User: The target is a peptidylprolyl isomerase, possibly a single domain of it: KSPMIGDRVYVHYTGRLLNGKKFDSSLDRKEPFVFNVGKGQVIKAWDIGVCSMLKGEVCLMLCKPEYAYGSSGSPPKVPPNATLVFEKMVGL

The starting binder is a nanobody, numbered sequentially along its chain: QVKLEESGGGLVQAGGSLRLSCAASGRSFSIYDMGWFRQTPGKERELVAAIGWGGDTTHYADSVKGRFTISRDNAKSTVYLQMNSLKPEDTAVYYCAAQQLPSPYAYWGPGTQVTVSS

The two are predicted to dock like this:
């Protein structure tokens, strides 16, 4: 069953730029990222995409800038107008 | 969650220097990317400088490159902004902020005023 709006979810992920460069990973922090779905706590692509995942599912999610950090990016790690690729596993 | 508090603002003559500090309280300071933002009345808050949680990735706005240096001391849970060669256009309220990707910058200090007189 997929997460619903308001659910507290635990996600391990690795995020990369289109050139393959890793910009972040929950594995490097040695703990999962935790948030409440659909509450604007994360970039738009994550609020949308996590609702379509099953617990234990691993997926790749390509996020265009308008669903990520847009023209501002998120310094220091995400440049302006970046398309991001996340490999994610929900429900650990 | 992290609570942030800035210090070191004040009045300074053009060409002068100030060092801003941002003290963080709470656990996990070392997992947050940190940024300094500034805002003048009637304008949107703009990023000035940012530093990754590992300390070795930095970014600066073009308007401050070569004049400002961001650094962090994880042992003291503090991030710094050294501001040199200050100009009147640097006058603003400076905010310290923290983010953990894939979130936006979500934790903000109350801000500290920097005023650069000509």
């Amino acid at each position: 069953k997929s997460p619903m709006i308001g659910d507290r979810v635990y996600v391990h992920y690795t995020g990369r730029l289109l050139n393959g460069k890793k910009f972040d990973s929950s594995l490097d922090r040695k703990e999962p990222f935790v948030f409440n779905v659909g509450k604007g706590q994360v970039i738009k692509a994550w609020d949308i995409g996590v609702c379509s995942m099953l617990k234990g599912e691993v997926c790749l999610m390509l996020c265009k800038p308008e669903y990520a950090y847009g023209s501002s990016g998120s310094p220091p790690k995400v440049p302006p107008n970046a398309t991001l690729v996340f490999e994610k596993m929900v429900g650990l | 969650q992290v609570k942030l508090e800035e210090s070191g603002g004040g009045l300074v003559q053009a060409g002068g220097s100030l060092r801003l500090s941002c003290a963080a309280s709470g656990r996990s300071f070392s997992i947050y990317d940190m940024g300094w933002f500034r805002q003048t009345p009637g304008k949107e808050r703009e990023l000035v400088a940012a530093i990754g949680w590992g300390g070795d990735t930095t970014h600066y706005a073009d308007s401050v490159k070569g004049r400002f240096t961001i650094s962090r001391d994880n042992a003291k849970s503090t991030v710094y902004l050294q501001m040199n060669s200050l100009k009147p256009e640097d006058t603003a309220v400076y905010y310290c902020a923290a983010q953990q990707l894939p979130s936006p910058y979500a934790y903000w200090g109350p801000g500290t005023q920097v005023t650069v007189s000509s």

Where do they meet?

Advisor: At a pocket lined by target Tyr13, Phe33, Val42, Ile43, Trp46, Tyr69 and Phe86, which the binder's CDR3 enters. Target Asp24, Arg29 and Glu31 lie along one rim, and the loop from Ser74 to Lys77 forms another. All structures and binding outcomes here are computed predictions, not measurements.

User: Up, down or flat: binding after the binder mutation p.Gln100Asp?

Advisor: Down, in the prediction. In CDR3, Gln100 rests against target Arg29 and Phe33. The shorter aspartate keeps only Phe33, although the backbone of binder Ile31 gains a hydrogen bond to Arg29. A charge beside an aromatic ring may be costly to shield from water. The starting design remains the parent sequence, the best so far, on which each candidate is built.

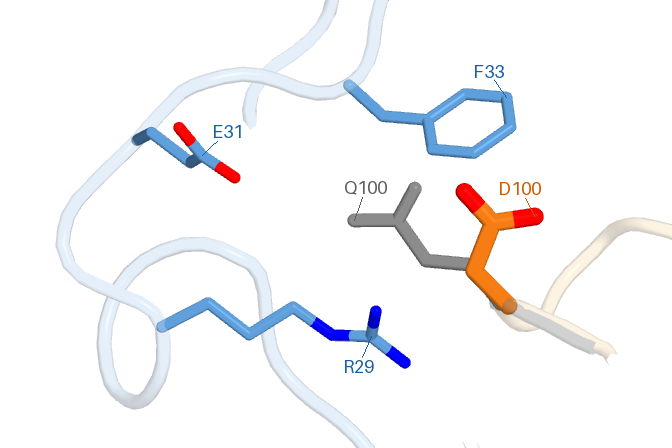
The p.Gln100Asp site, with the old side chain gray, the new one orange, and target Arg29, Glu31 and Phe33 blue. Each close-up shows one of several predicted models, with close polar atoms joined by dashes; a bond that most other predictions lack is treated as absent in the text.

User: How should p.Thr57Arg + p.Tyr105Phe rank against the parent sequence?

Advisor: Far below it in predicted binding. Thr57 in CDR2 touches target Pro76, while Tyr105 in CDR3 hydrogen-bonds to the backbone of target Pro75. Phenylalanine lacks the hydroxyl for that bond and arginine adds bulk and charge, but the candidate has no reliable modelled placement, and either could be responsible.

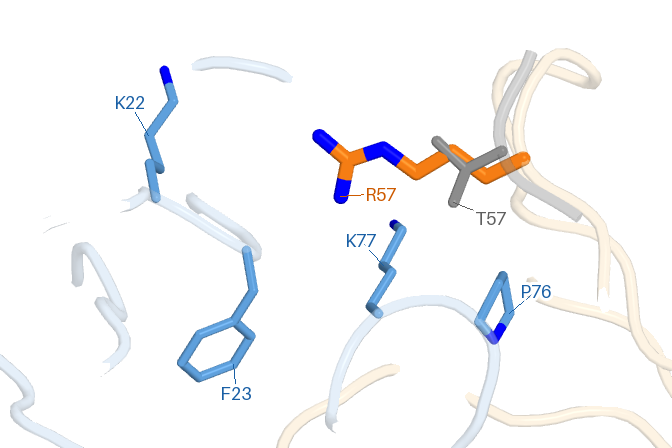
The p.Thr57Arg site with target Lys22, Phe23, Pro76 and Lys77.

User: Does p.Gln99Asn give better affinity than the parent sequence has?

Advisor: No, poorer predicted affinity. Both amides at this CDR3 position hydrogen-bond to target Ser74, so the contacts don't explain why the shorter one fares worse.

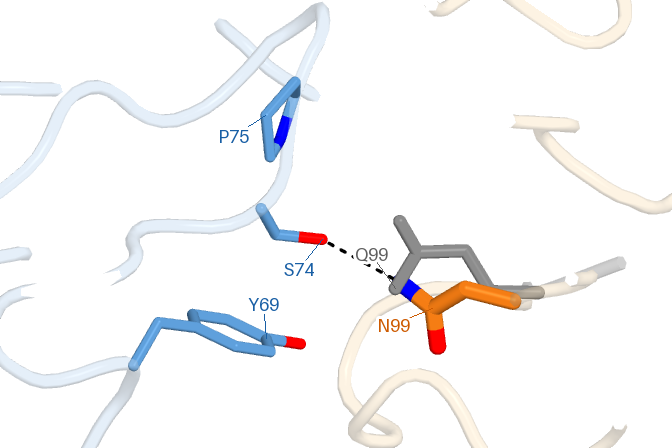
The p.Gln99Asn site with target Tyr69, Ser74 and Pro75.

User: Should I expect p.Ile51Leu + p.Pro102Tyr to boost binding?

Advisor: No, expect a steep decline. Ile51 in CDR2 only grazes target Pro76. Pro102 in CDR3 nestles among target Tyr13, Phe33, Val42, Trp46 and Phe86, its backbone hydrogen-bonding to Ile43 and Tyr69. The candidate cannot be placed with confidence. Tyrosine plausibly fits the pocket less well than proline's compact ring, though its effect isn't isolated.

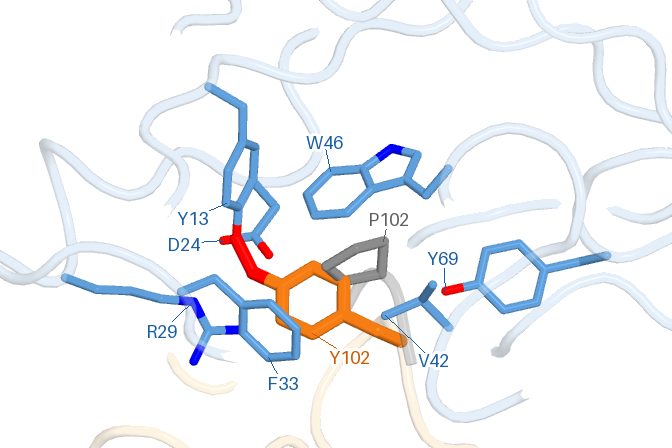
The p.Pro102Tyr site with target Tyr13, Phe33, Trp46 and Tyr69.

User: Is binding up, down or flat after p.Leu101Gln?

Advisor: Down, as computed. Leu101 in CDR3 lies against target Phe23, Asp24, Tyr69 and Lys77, and its backbone bonds to Tyr13. Glutamine's contacts are uncertain, but a polar amide probably suits this partly aromatic surface less well.

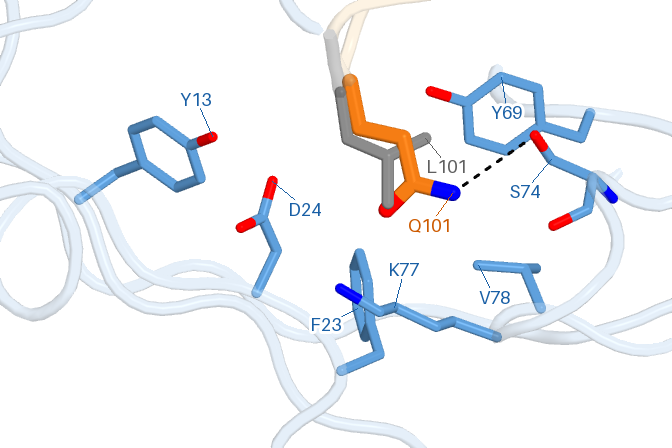
The p.Leu101Gln site with target Tyr13, Phe23, Asp24, Tyr69 and Lys77.

User: Where does p.Gly52Asn + p.Tyr105Gly rank against the parent sequence?

Advisor: Far below, by prediction. Gly52 in CDR2 just brushes target Pro76 and Lys77. Glycine at 105 removes the side chain that bonds to target Pro75 and may loosen CDR3. No dependable complex emerges, and the two effects can't be separated.

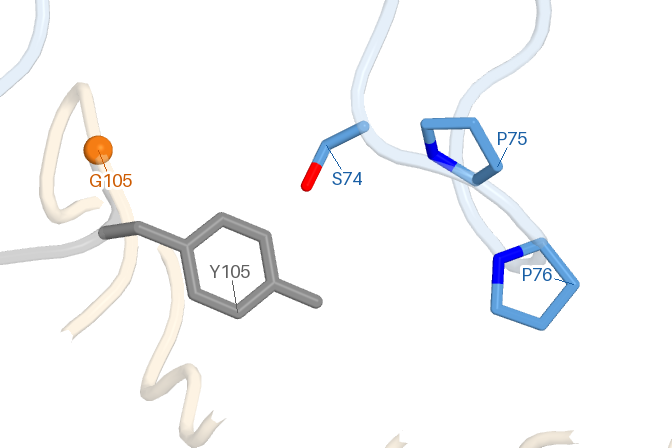
The p.Tyr105Gly site with target Ser74, Pro75 and Pro76.

User: Does p.Ile31Thr + p.Gln100Ile improve affinity?

Advisor: No, predicted affinity is about equal, so the parent sequence stays. In CDR1, Ile31 leans on target Arg29, whereas Thr31 makes a backbone hydrogen bond to it. Binder Ile100 keeps target Phe33 but loses Arg29. Elsewhere, binder Trp53 gains a hydrogen bond to target Asp24, while binder Asp33 comes near that same negative charge. Gains and losses may cancel.

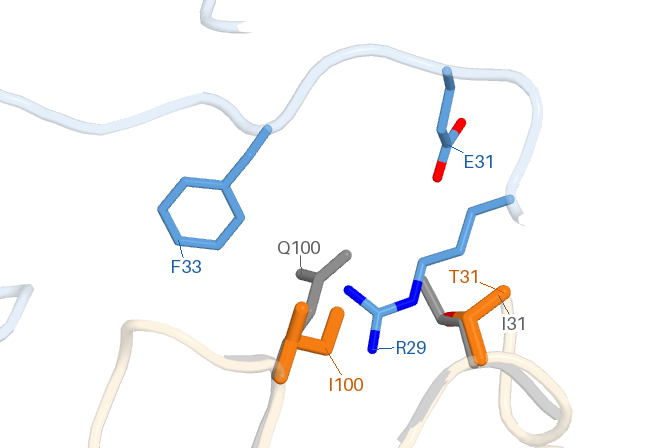
The p.Ile31Thr + p.Gln100Ile sites with target Arg29, Glu31 and Phe33.

User: Is a boost likely from p.Gln100Ile + p.Tyr105Ser?

Advisor: No, expect a large decline. The parent's contacts with target Arg29, Phe33 and Pro75 give way to an uncertain arrangement. Since binder Ile100 is tolerated alongside Thr31, suspicion falls on Ser105, probably too short to reach the Pro75 backbone.

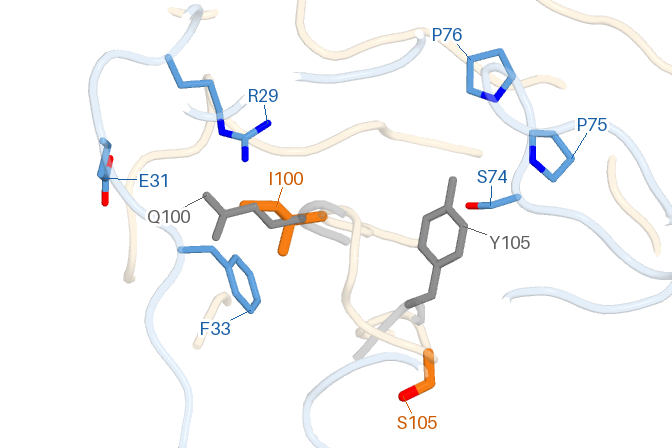
The p.Gln100Ile + p.Tyr105Ser sites with target Arg29, Phe33, Ser74 and Pro75.

User: Up, down or flat with p.Gly52Phe + p.Pro104Arg?

Advisor: Up, in the prediction, and this becomes the parent sequence. Where glycine hardly reaches the target, Phe52 presses against target Asp24 and Lys77. In CDR3, Pro104 only skims target Gln41, Val42 and Tyr69, whereas arginine lies against Tyr69 and hydrogen-bonds to the Ala68 backbone. Both may fill unused space, and neither earns the credit alone.

Nearby, binder Arg27 gains a salt bridge to target Glu31, and binder Trp53 bonds to target Asp24. Binder Asp33 loses its contacts with target Pro76 and Lys77, including a salt bridge, and sits near the like-charged Asp24.

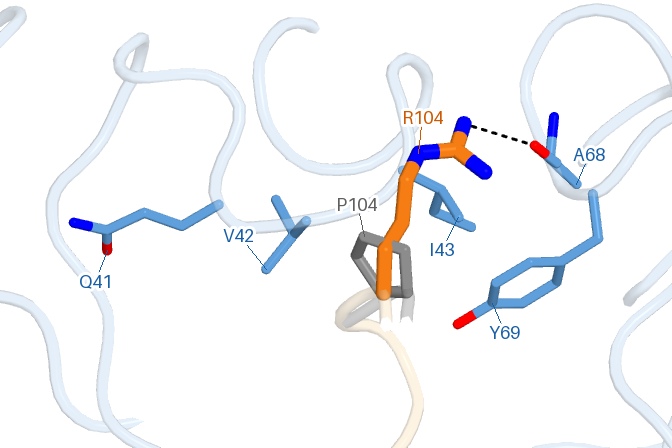
The p.Pro104Arg site with target Gln41, Val42, Ala68 and Tyr69.

User: How does p.Ile31Val + p.Pro102Asn rank against this parent sequence?

Advisor: Far below it in computed binding. Valine trims a side chain touching target Arg29. Asparagine puts a polar group where proline meets target Tyr13, Phe33, Ile43, Trp46 and Phe86. That seems the likelier problem, though there is no trustworthy structure to confirm it.

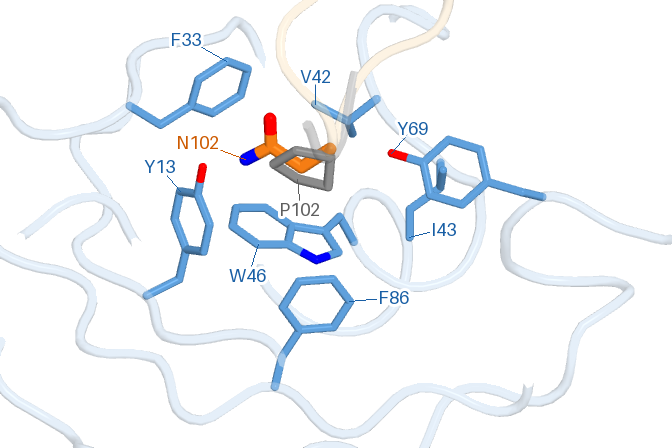
The p.Pro102Asn site with target Tyr13, Phe33, Ile43, Trp46 and Phe86.

User: Does p.Thr58Glu + p.Pro102Thr give better affinity?

Advisor: No, far poorer predicted affinity. Thr58 in CDR2 has only a glancing contact with target Pro76, and the new contacts are unresolved. Threonine is close to proline in size, which suggests that the ring's shape and backbone restraint matter at 102, although Glu58 may contribute.

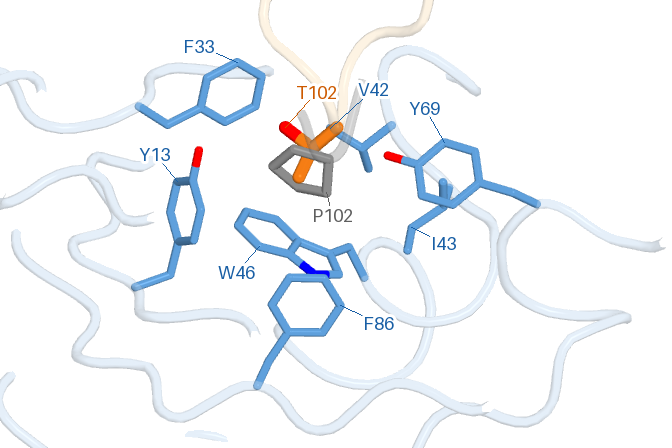
The p.Pro102Thr site with target Tyr13, Ile43, Trp46 and Tyr69.

User: Should I expect a boost from p.Gln99Leu + p.Ser103Glu?

Advisor: No, expect a sharp decline. Leucine cannot make binder Gln99's hydrogen bond to target Ser74. Ser103 in CDR3 touches target Phe33 and bonds through its backbone to Tyr69, so glutamate may crowd the pocket's mouth with a charge. The candidate finds no convincing fit, leaving both explanations open.

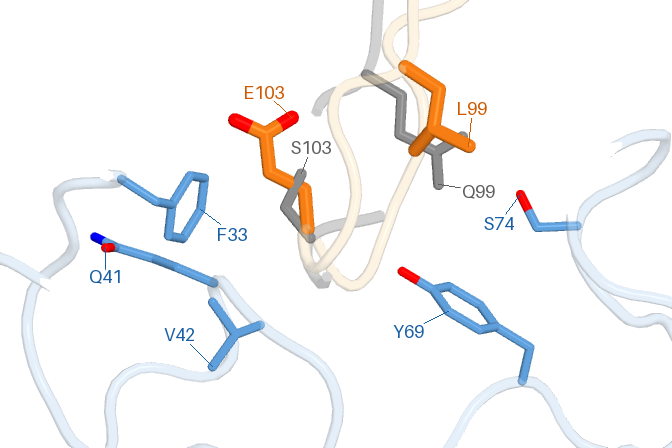
The p.Gln99Leu + p.Ser103Glu sites with target Phe33, Gln41, Tyr69 and Ser74.

User: Binding after p.His59Ile: up, down or flat?

Advisor: Down, as modelled. Both side chains at this CDR2 position sit against target Pro75 and Pro76, and binder Asp33 and Ala50 even gain contact with that loop. The contacts don't account for the drop.

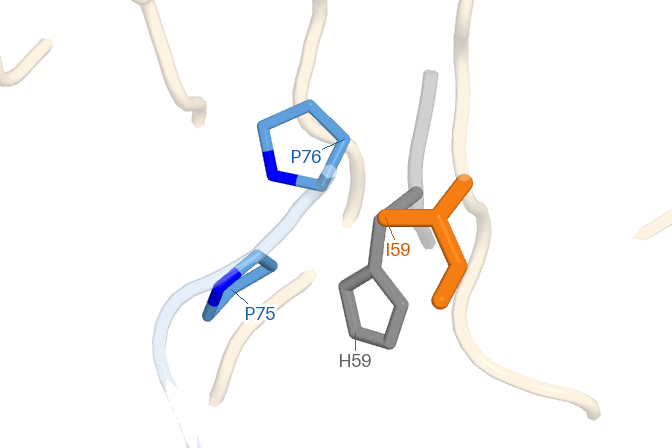
The p.His59Ile site with target Pro75 and Pro76.

User: How should I rank p.Gln99Ala + p.Pro102Gln?

Advisor: Far below the parent sequence, by prediction. Alanine gives up the bond to target Ser74, and glutamine replaces the pocket-filling ring with a flexible polar chain. Either could hurt, and the resulting geometry is uncertain.

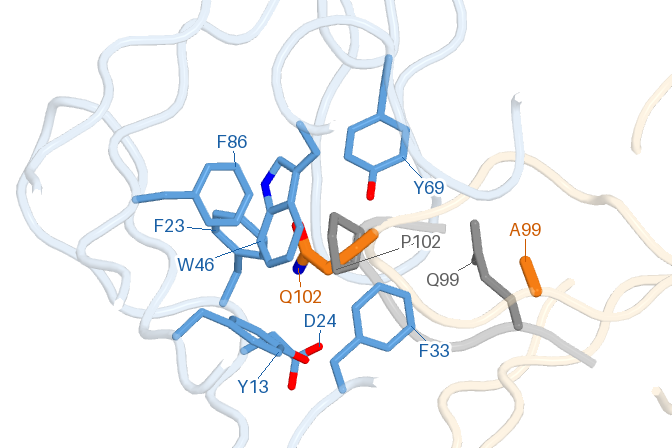
The p.Gln99Ala + p.Pro102Gln sites with target Tyr13, Phe33, Trp46 and Tyr69.

User: Does p.Ile31Thr alone give better affinity than the parent sequence has?

Advisor: Yes, better predicted affinity, and it is carried forward. Threonine still rests on target Arg29, without isoleucine's backbone bond to it, and adds a hydrogen bond to target Glu31, which loses its salt bridge with binder Arg27. A small hydroxyl-bearing side chain seems to suit this charged rim. Its earlier level result involves a different parent and an accompanying p.Gln100Ile.

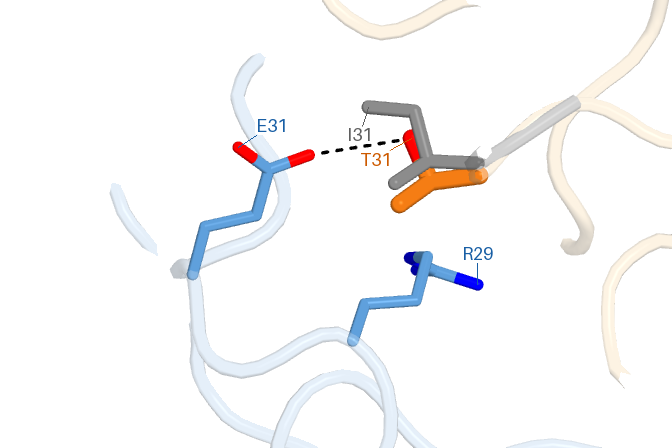
The p.Ile31Thr site with target Arg29 and Glu31.

User: Should p.Ser28Lys + p.Pro102Trp boost binding?

Advisor: No, expect a large decline. Ser28 in CDR1 has no consistent target contact, while binder Pro102 fills the pocket and bonds to target Ile43 and Tyr69. Tryptophan is hydrophobic but probably too bulky, an inference limited by the paired mutation and the lack of a reliable placement.

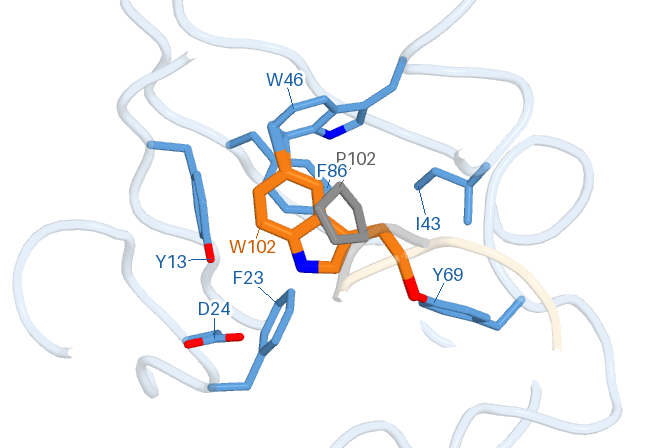
The p.Pro102Trp site with target Tyr13, Ile43, Trp46, Tyr69 and Phe86.

User: Which design is best overall?

Advisor: The one carrying p.Ile31Thr + p.Gly52Phe + p.Pro104Arg, predicted to bind far better than the start, with moderate confidence in its interface: QVKLEESGGGLVQAGGSLRLSCAASGRSFSTYDMGWFRQTPGKERELVAAIFWGGDTTHYADSVKGRFTISRDNAKSTVYLQMNSLKPEDTAVYYCAAQQLPSRYAYWGPGTQVTVSS

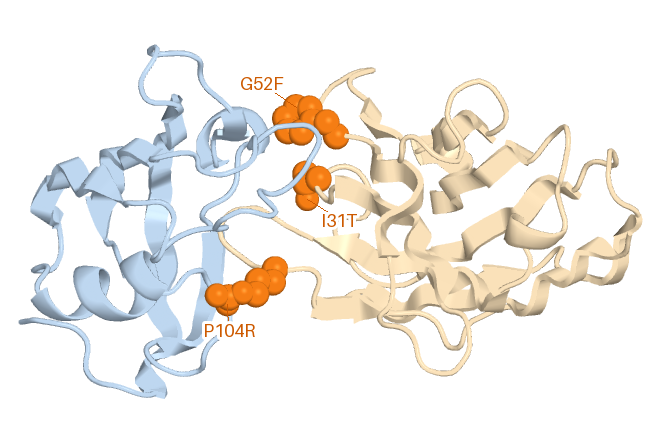
The whole final complex, target pale blue and binder pale orange, with side chains that differ from the start as orange spheres.

User: What does this target want from a binder?

Advisor: The predictions favor a CDR3 with compact Pro102 in the aromatic pocket, hydrophobic Leu101 beside it, Gln99 reaching target Ser74, and probably a small Ser103 and an uncharged residue at 100.

Around the rim, they favor binder Thr31 by target Arg29 and Glu31, binder His59 on the target's proline pair, and aromatic Phe52 together with Arg104. Binder Trp53 also grips target Asp24, Asp28 and Arg29, but no mutation tests it. Tyr105 looks worth keeping, although neither it nor Arg104 is among the final model's main contacts.

They argue against replacing binder Pro102 or Tyr105, with the caveat that those changes always come paired with another. They also disfavor asparagine at 99, aspartate at 100, glutamine at 101 and isoleucine at 59.